# Side-chain replacements in a nanobody against an ImmA/IrrE family metallo-endopeptidase

The target was an ImmA/IrrE family metallo-endopeptidase from Eubacterium ventriosum.

Target sequence: MNKGKQLETLVHFATSIGCHVSLVPLQYNDGRVKGKRIGIRATMSIDEYVHNIAHELAHIYLHTGEVDMNDKEKEAQAEGVANLIEGILEKC

Starting nanobody, numbered sequentially rather than by an antibody scheme: EVQLVESGGGLVQAGGSLRLSCVASGITSSLVNMAWYRQPPGNERDWVATIVVSLTAYADSVKGRFTVSRDNAKNTLYLQMNSLEPEDTATYYCWDRDRKIWGQGTLVTVSS

Backbone model:
């Protein structure tokens, strides 16, 4: 699946589970999440968009609510899930 | 070879409107990750707007006044500019972020 289609698929999936993806101005980190809103920096490559949206979706799925896990563990888990999502999208 | 050509610039009075076009030629795939930048006289290029697939974002200085859009059938990127101010005077460039290609620019002059 080409990268444009991968991004479209991710955004549609996020919407289908009640999340809202938006682009935000340059002075923020690559991505951030607040509740079910995912903000992604507006000056990234398509590959970076795919990775960062997948990473923030992982946080929403895995780390919402009470989770017995420190921040380092949460980030490592989200990164692993993001890599898995990207691998799946590549094969489609 | 992919080339981007902007058009639609010109002289307009403050409060007026213009629509810029950026036509891509020589492409074999869609315009996915595109942006508008502008360079005011004697200054650096500033980001104006981004469109990525269906997502858009705008610089604070143009939000609510400018709208970026794309017509995939025509391989054309648009910038609708409303409520123009003298501070919007600049050469406007389209940018294909992933291909790293700039257009040649189109001059917009907003008079008082």
């Amino acid at each position: 699946m080409n990268k444009g289609k991968q991004l479209e698929t991710l955004v549609h999936f996020a919407t289908s589970i009640g999340c809202h993806v938006s682009l935000v101005p340059l002075q923020y980190n690559d991505g951030r999440v607040k509740g079910k809103r995912i903000g992604i920096r507006a000056t990234m490559s398509i590959d970076e968009y795919v990775h960062n949206i997948a990473h923030e979706l992982a946080h929403i799925y895995l780390h919402t609510g009470e989770v017995d896990m420190n921040d380092k563990e949460k980030e490592a888990q989200a990164e692993g899930v993001a890599n898995l999502i990207e691998g799946i999208l590549e094969k489609c | 070879e992919v080339q981007l050509v902007e058009s639609g610039g010109g002289l307009v009075q403050a409060g007026g409107s213009l629509r810029l076009s950026c036509v891509a030629s020589g492409i074999t795939s869609s315009l996915v990750n595109m942006a508008w930048y502008r360079q005011p006289p004697g200054n650096e290029r500033d980001w104006v707007a981004t469109i990525v697939v269906s997502l858009t974002a705008y610089a604070d200085s143009v939000k609510g006044r400018f709208t970026v859009s794309r017509d995939n059938a025509k391989n054309t990127l648009y910038l609708q500019m409303n409520s123009l101010e003298p501070e919007d005077t600049a050469t406007y460039y389209c940018w294909d972020r992933d291909r790293k290609i700039w257009g040649q620019g189109t001059l917009v002059t907003v008079s008082s």

All structures and binding outcomes here were computed, and none came from measurement.

## Round 1: V32A + A57K

In the starting design, CDR1 residue Val32 rested against target Gly4 and Ile46, and CDR2 residue Ala57 against target Leu23. The calculation strongly disfavored the replacements, and no reliable binding arrangement emerged. Shortening the valine may have removed hydrophobic contact, while lysine put a long, charged chain beside a leucine.

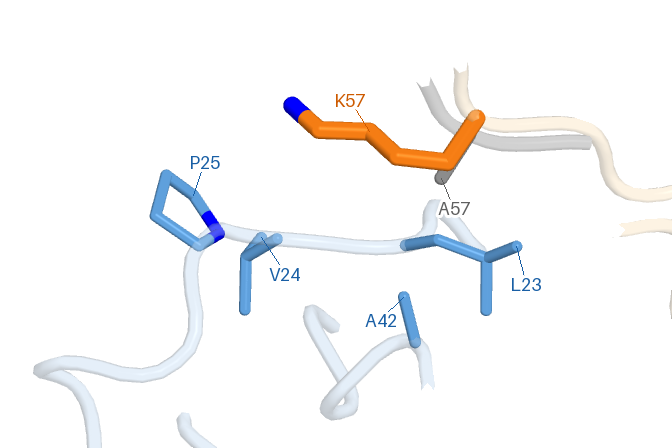
A57K near target Leu23, Val24, Pro25 and Ala42, with the old side chain gray, the new one orange and target residues blue. Only one of the repeated predictions is pictured each time, with dashes for its possible hydrogen bonds; the text counts only contacts that most of the models share.

## Round 2: N33D + D98E

Asn33 in CDR1 hydrogen-bonded to the backbone of target Met44. Asp98 in CDR3 lay against target Ser45 and Ile46, bonding to the latter's backbone. Predicted affinity decreased sharply, and the complex became uncertain. Backbone hydrogen bonds demand close geometric matching, which the loss of an amide donor or an extra methylene could have upset.

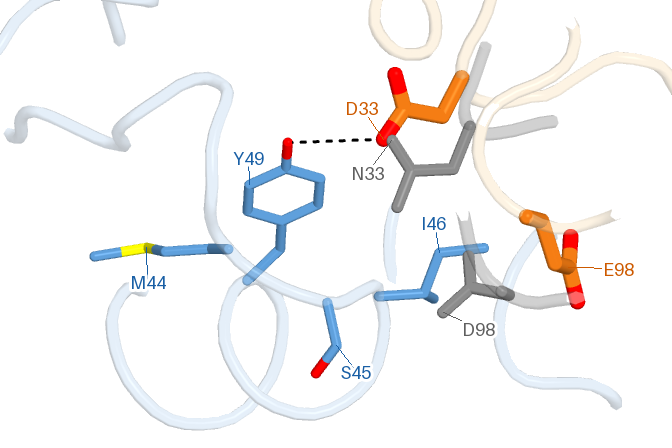
N33D and D98E beside target Met44, Ser45, Ile46 and Tyr49.

## Round 3: T50S + A57V

Thr50 in CDR2 contacted target Ala42 and hydrogen-bonded to its backbone, while Ala57 met target Leu23. The variant ranked lower than the incumbent and had no dependable pose. Serine retained a hydroxyl but gave up a methyl group, and valine added branched bulk; either might have disturbed the fit.

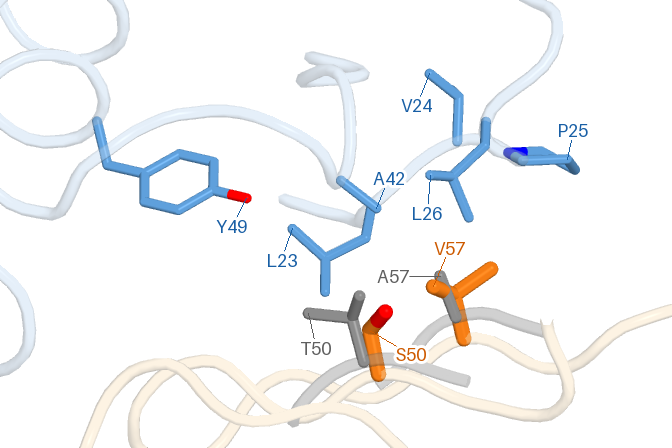
T50S and A57V near target Leu23, Pro25, Ala42 and Tyr49.

## Round 4: L55I + T56V

Within CDR2, Leu55 covered a hydrophobic patch of target Val11, Val21 and Leu23, whereas Thr56 only grazed that leucine. The pair was far inferior by the score, with no convincing placement on the target. Both new residues were nonpolar, so shape may have mattered: isoleucine branches closer to the backbone than leucine does.

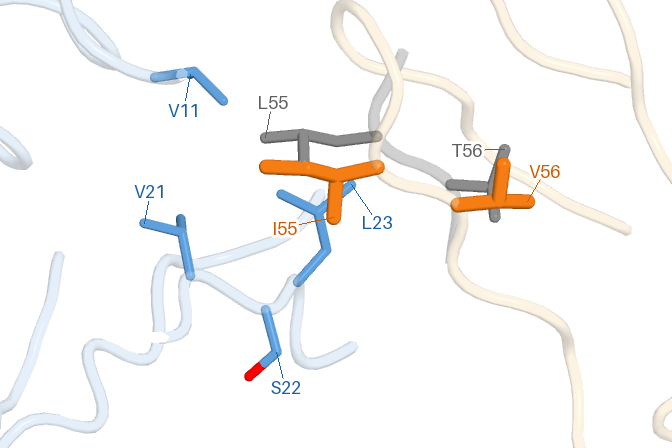
L55I and T56V beside target Val11, Val21, Ser22 and Leu23.

## Round 5: V53G + D98T

Val53 in CDR2 leaned on the target helix at Leu7 and Glu8, and Asp98 bonded to the backbone of target Ile46. This variant ranked much lower, leaving its pose unresolved. Glycine removed a packing side chain and threonine removed a carboxylate, plausibly weakening separate parts of the interface.

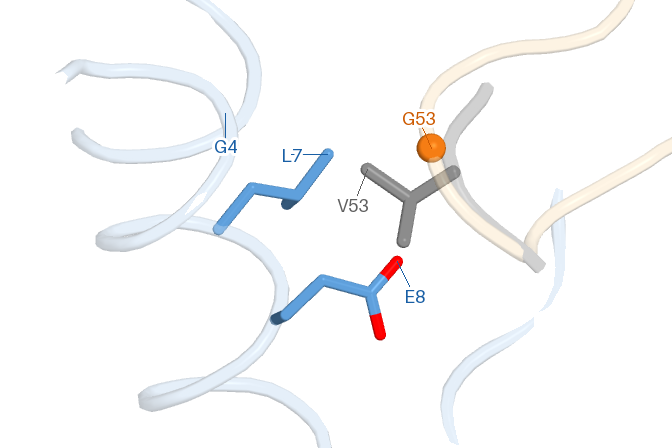
V53G near target Gly4, Leu7 and Glu8.

## Round 6: T50S + A57G

Thr50 supplied the hydrogen bond to the backbone of target Ala42, and Ala57 sat against target Leu23. Predicted affinity increased greatly, and the variant became the incumbent.

Ser50 now only brushed target Leu23, Ala42 and Thr43, and Gly57 scarcely reached that leucine. In CDR3, Arg97 exchanged packing on target Thr43 for a bond to its backbone, and gained contact with target Ser45 and a salt bridge to target Glu48. Smaller side chains may have let the nanobody settle differently. Comparison with round 3 showed that glycine was preferred to valine at 57, but did not establish what Ser50 contributed.

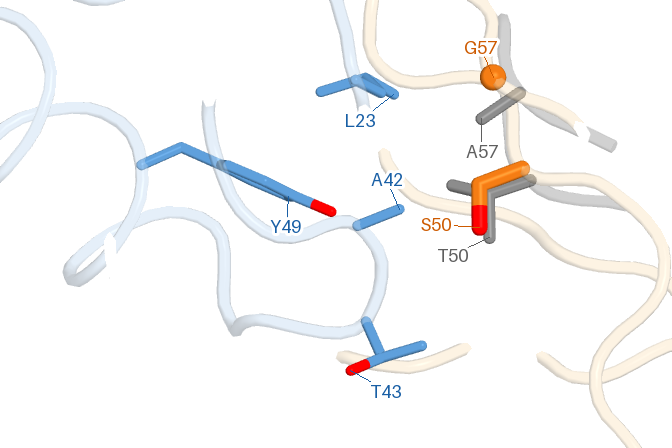
T50S and A57G near target Leu23, Ala42, Thr43 and Tyr49.

## Round 7: G57D + R97Q

Gly57 lay at the edge of target Leu23, while Arg97 engaged target Thr43, Met44, Ser45 and Glu48. The combination was heavily disfavored by the calculation. Asp57 pressed on target Leu23, and Gln97 contacted only target Thr43. Although binder Asn33 gained target Ile46, framework Trp47 lost target Pro25, Ala42 and Thr43. A carboxylate against a leucine and the missing salt bridge were both plausible costs.

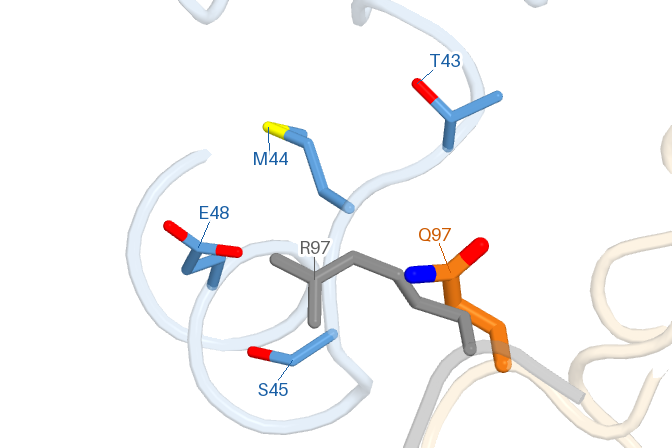
R97Q beside target Thr43, Met44, Ser45 and Glu48.

## Round 8: L55N + R97K

Leu55 occupied the target's hydrophobic patch, and Arg97 linked the target's Thr43–Ser45 loop with Glu48. By the score, the variant was markedly inferior, and its binding mode was indeterminate. Asparagine probably suited the nonpolar patch poorly, while lysine kept the charge but lacked arginine's broad hydrogen-bonding group.

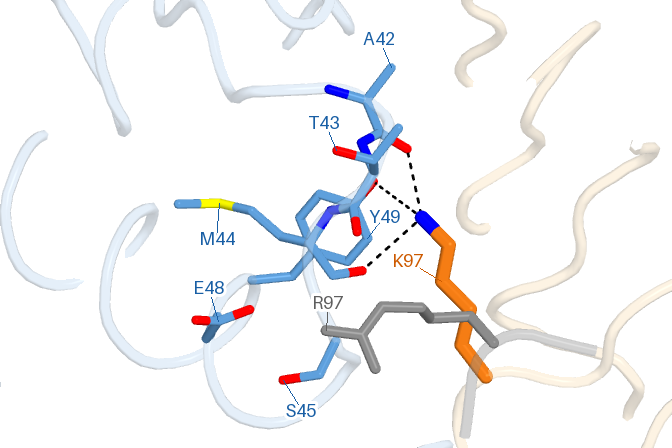
R97K near target Thr43, Met44, Ser45 and Glu48.

## Round 9: V52I + G57F

Val52 in CDR2 nestled among target Leu7, Leu23 and Tyr49, and Gly57 made marginal contact with target Leu23. The replacements ranked far below the incumbent and yielded no trustworthy complex. Both added volume around the same target leucine, suggesting crowding.

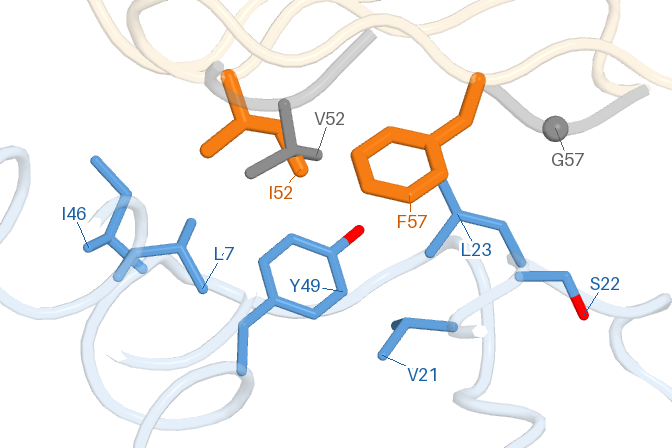
V52I and G57F near target Leu7, Leu23 and Tyr49.

## Round 10: N33W + G57I

Asn33 bonded to the backbone of target Met44, while Gly57 skirted target Leu23. Predicted affinity fell steeply, with no well-defined pose. An indole ring was unlikely to reproduce the small amide's bond, and isoleucine again enlarged position 57.

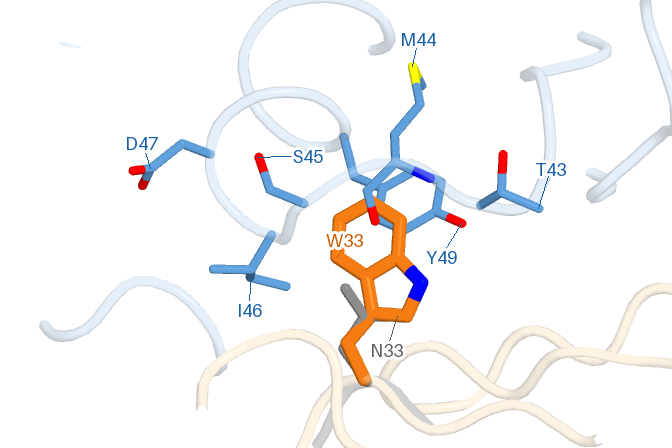
N33W, laid onto the earlier design's pose, near target Met44, Ser45, Ile46 and Tyr49.

## Round 11: S54R + T56S

In CDR2, Ser54 and Thr56 made only glancing contacts, with target Val11 and Leu23 respectively. The calculation favored this variant, which took over as the incumbent.

Arg54 formed a salt bridge with target Glu8, while Ser56 remained peripheral. Binder Ser50 gained packing and a backbone hydrogen bond at target Ala42. Arg97 returned to packing on target Thr43, giving up its bond there and its contacts with target Ser45 and Glu48. The new charge pair was a likely benefit, although neither replacement was tested alone.

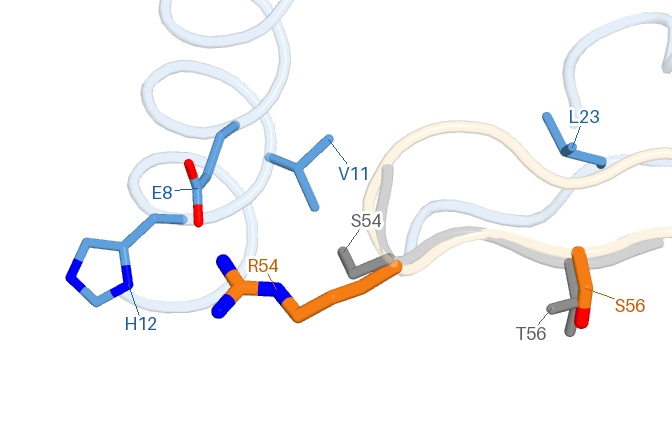
S54R and T56S near target Glu8, Val11, His12 and Leu23.

## Round 12: S50V + R97F

Ser50 bonded to the backbone of target Ala42, and Arg97 lay along target Thr43 and Met44. The result ranked much lower, and the nanobody could not be placed with assurance. Valine had no hydroxyl to offer, and a rigid phenyl ring may have followed the target loop less readily than arginine.

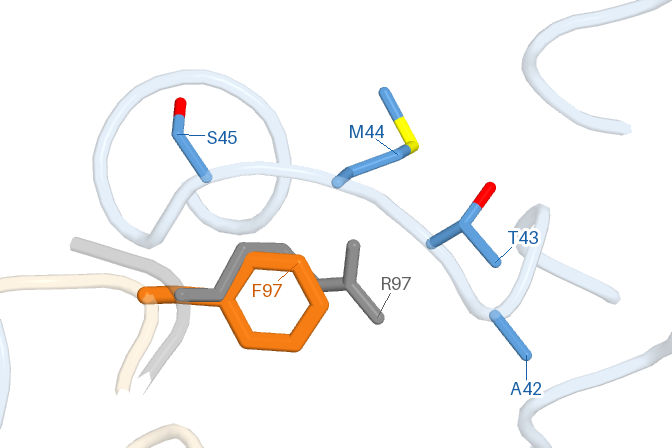
R97F, superimposed on the earlier design's pose, beside target Ala42 through Ser45.

## Round 13: S56T + R97F

Ser56 grazed target Leu23, and Arg97 rested on target Thr43 and Met44. The calculation strongly disfavored the pair and gave no clear pose. Since threonine at 56 had been compatible with earlier incumbents, phenylalanine was the likelier cause.

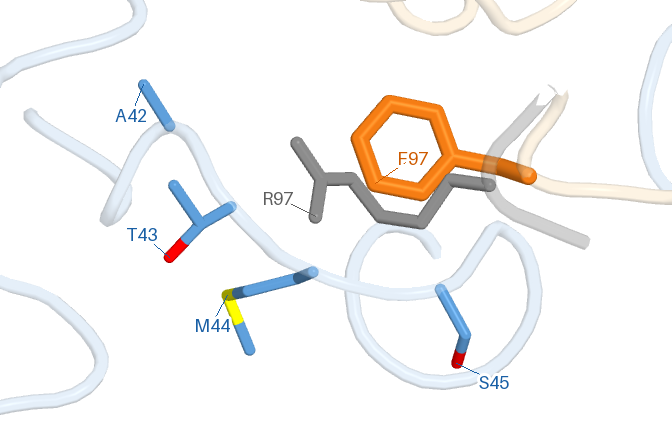
R97F, overlaid on the earlier design's pose, near target Ala42, Thr43, Met44 and Ser45.

## Round 14: V52I + L55Q

Val52 and Leu55 together covered target Leu7, Val11, Val21, Leu23 and Tyr49. A large decrease in predicted affinity followed, and the arrangement of the complex was unsettled. Glutamine brought a polar amide to this hydrophobic surface, and isoleucine may have overfilled the valine's site.

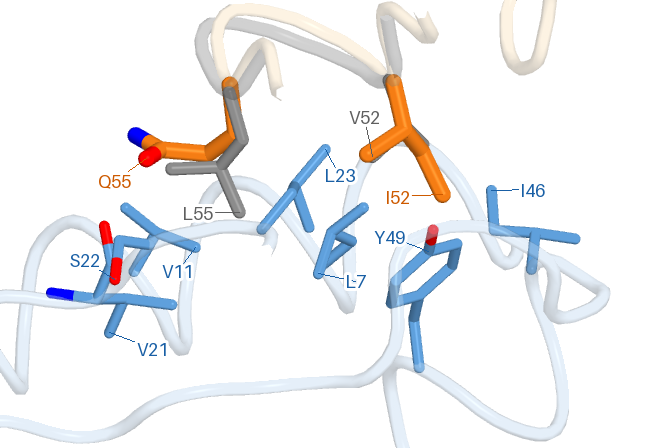
V52I and L55Q near target Leu7, Val11, Val21, Leu23 and Tyr49.

## Round 15: R54H + S56W

Arg54 paired with target Glu8, while Ser56 lay on the fringe of target Leu23. The variant was far inferior by the score. His54 packed against and hydrogen-bonded to target Glu8, and Trp56 made a main-chain bond with target Leu23. Binder Asn33 and Arg97 also gained contacts, but Ser50 lost target Ala42 and Val52 lost target Leu7. The additions apparently did not compensate for these losses and the missing salt bridge.

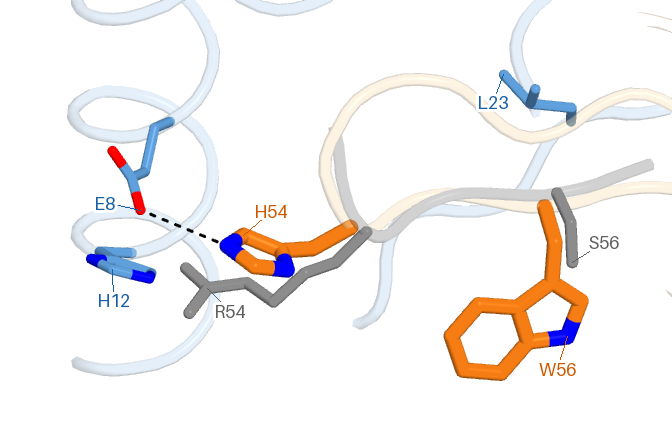
R54H and S56W beside target Glu8, His12 and Leu23.

## Round 16: G57D + R97E

Gly57 lightly touched target Leu23, and Arg97 contacted target Thr43 and Met44. Together the replacements ranked far lower. Asp57 met target Leu23, and Glu97 kept only target Thr43. Binder Val32 and Asn33 gained target Ile46, but Trp47 lost target Pro25 and Ser50 lost target Ala42. As in round 7, aspartate at 57 coincided with reduced Trp47 contact, hinting at a shifted fit.

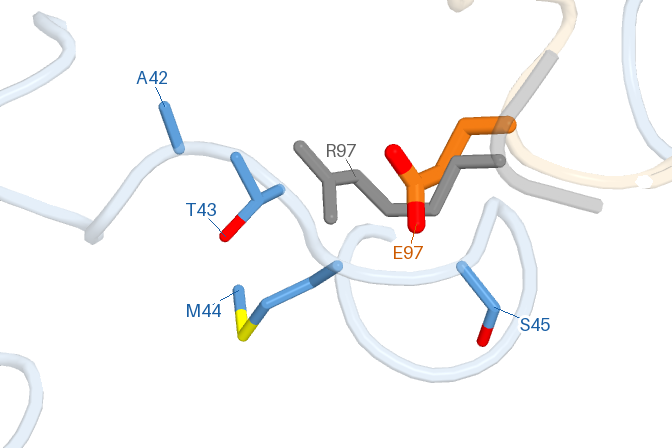
R97E near target Ala42, Thr43, Met44 and Ser45.

## Round 17: R97S + D98L

Arg97 and Asp98 spanned target Thr43 through Ile46. Predicted affinity dropped substantially. Neither new residue kept a persistent target contact, and although binder Asn33 gained target Ile46, Ser50 lost target Ala42 and Val52 lost target Leu7. Serine was probably too short, and leucine's side chain could not accept a hydrogen bond.

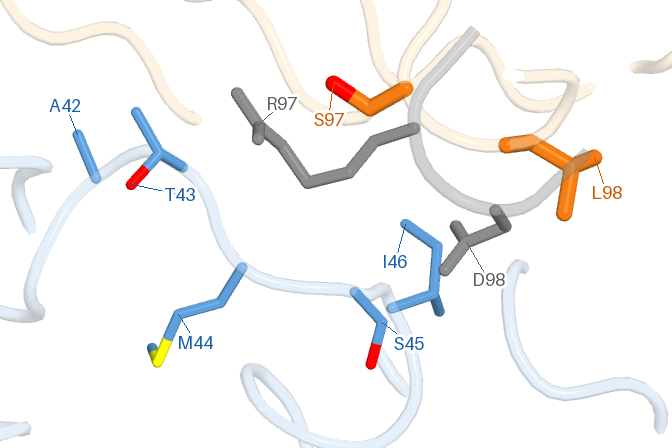
R97S and D98L beside target Ala42 through Ile46.

## Round 18: R54S + R97Y

Arg54 formed the salt bridge to target Glu8, and Arg97 lay against target Thr43 and Met44. This pair was strongly disfavored, with no credible pose computed. Serine removed the charge pair, but earlier incumbents had held a pose with Ser54, casting suspicion on the aromatic ring at 97 as well.

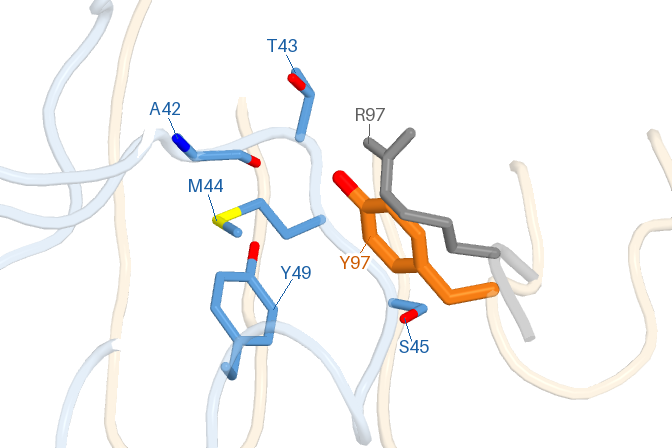
R97Y, laid onto the earlier design's pose, near target Thr43, Met44, Ser45 and Tyr49.

## Round 19: S56V + D98H

Ser56 brushed target Leu23, while Asp98 contacted target Ser45 and bonded to the backbone of target Ile46. The variant ranked far below the incumbent. Val56 made a main-chain bond with target Leu23 and Arg97 gained target Ser45, but His98 had no lasting contact. Binder Ser50 and Val52 again lost target Ala42 and Leu7 respectively. Losing the aspartate's anchoring bond may have loosened the wider interface.

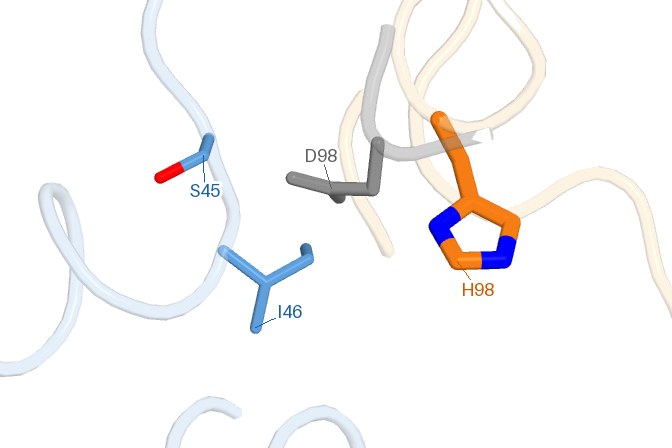
D98H beside target Ser45 and Ile46.

## The final design

The round 11 variant was the best overall, carrying T50S + S54R + T56S + A57G. It ranked far higher than the starting nanobody, and its predicted interface was moderately confident.

Final sequence: EVQLVESGGGLVQAGGSLRLSCVASGITSSLVNMAWYRQPPGNERDWVASIVVRLSGYADSVKGRFTVSRDNAKNTLYLQMNSLEPEDTATYYCWDRDRKIWGQGTLVTVSS

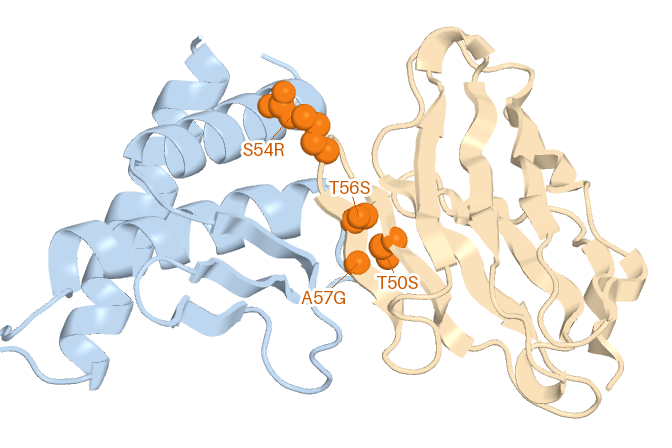
The final complex, with the target pale blue, the binder pale orange and side chains that differ from the start as orange spheres.

## What the predictions favored at this target

The predictions favored medium-sized aliphatic residues at binder Val52, Val53 and Leu55, covering target Leu7, Val11, Val21, Leu23 and Tyr49. Beside them, positively charged Arg54 complemented target Glu8. Along the target's Ala42–Ile46 stretch, they favored compact polar groups that bonded to the backbone: Ser50 to Ala42, Asn33 to Met44 and Asp98 to Ile46. Long, flexible Arg97 lay over target Thr43 and Met44, and framework Trp47 covered target Pro25, Ala42 and Thr43. Small residues were preferred near target Leu23, with serine at 56 and especially glycine at 57.

Because replacements always came in pairs, most of these preferences remained inferences. The changes to avoid, by these predictions, were bulk or charge at 57, polar residues at 55, enlargement of Val52, and replacement of Asn33, Arg97 or Asp98, even by close chemical relatives.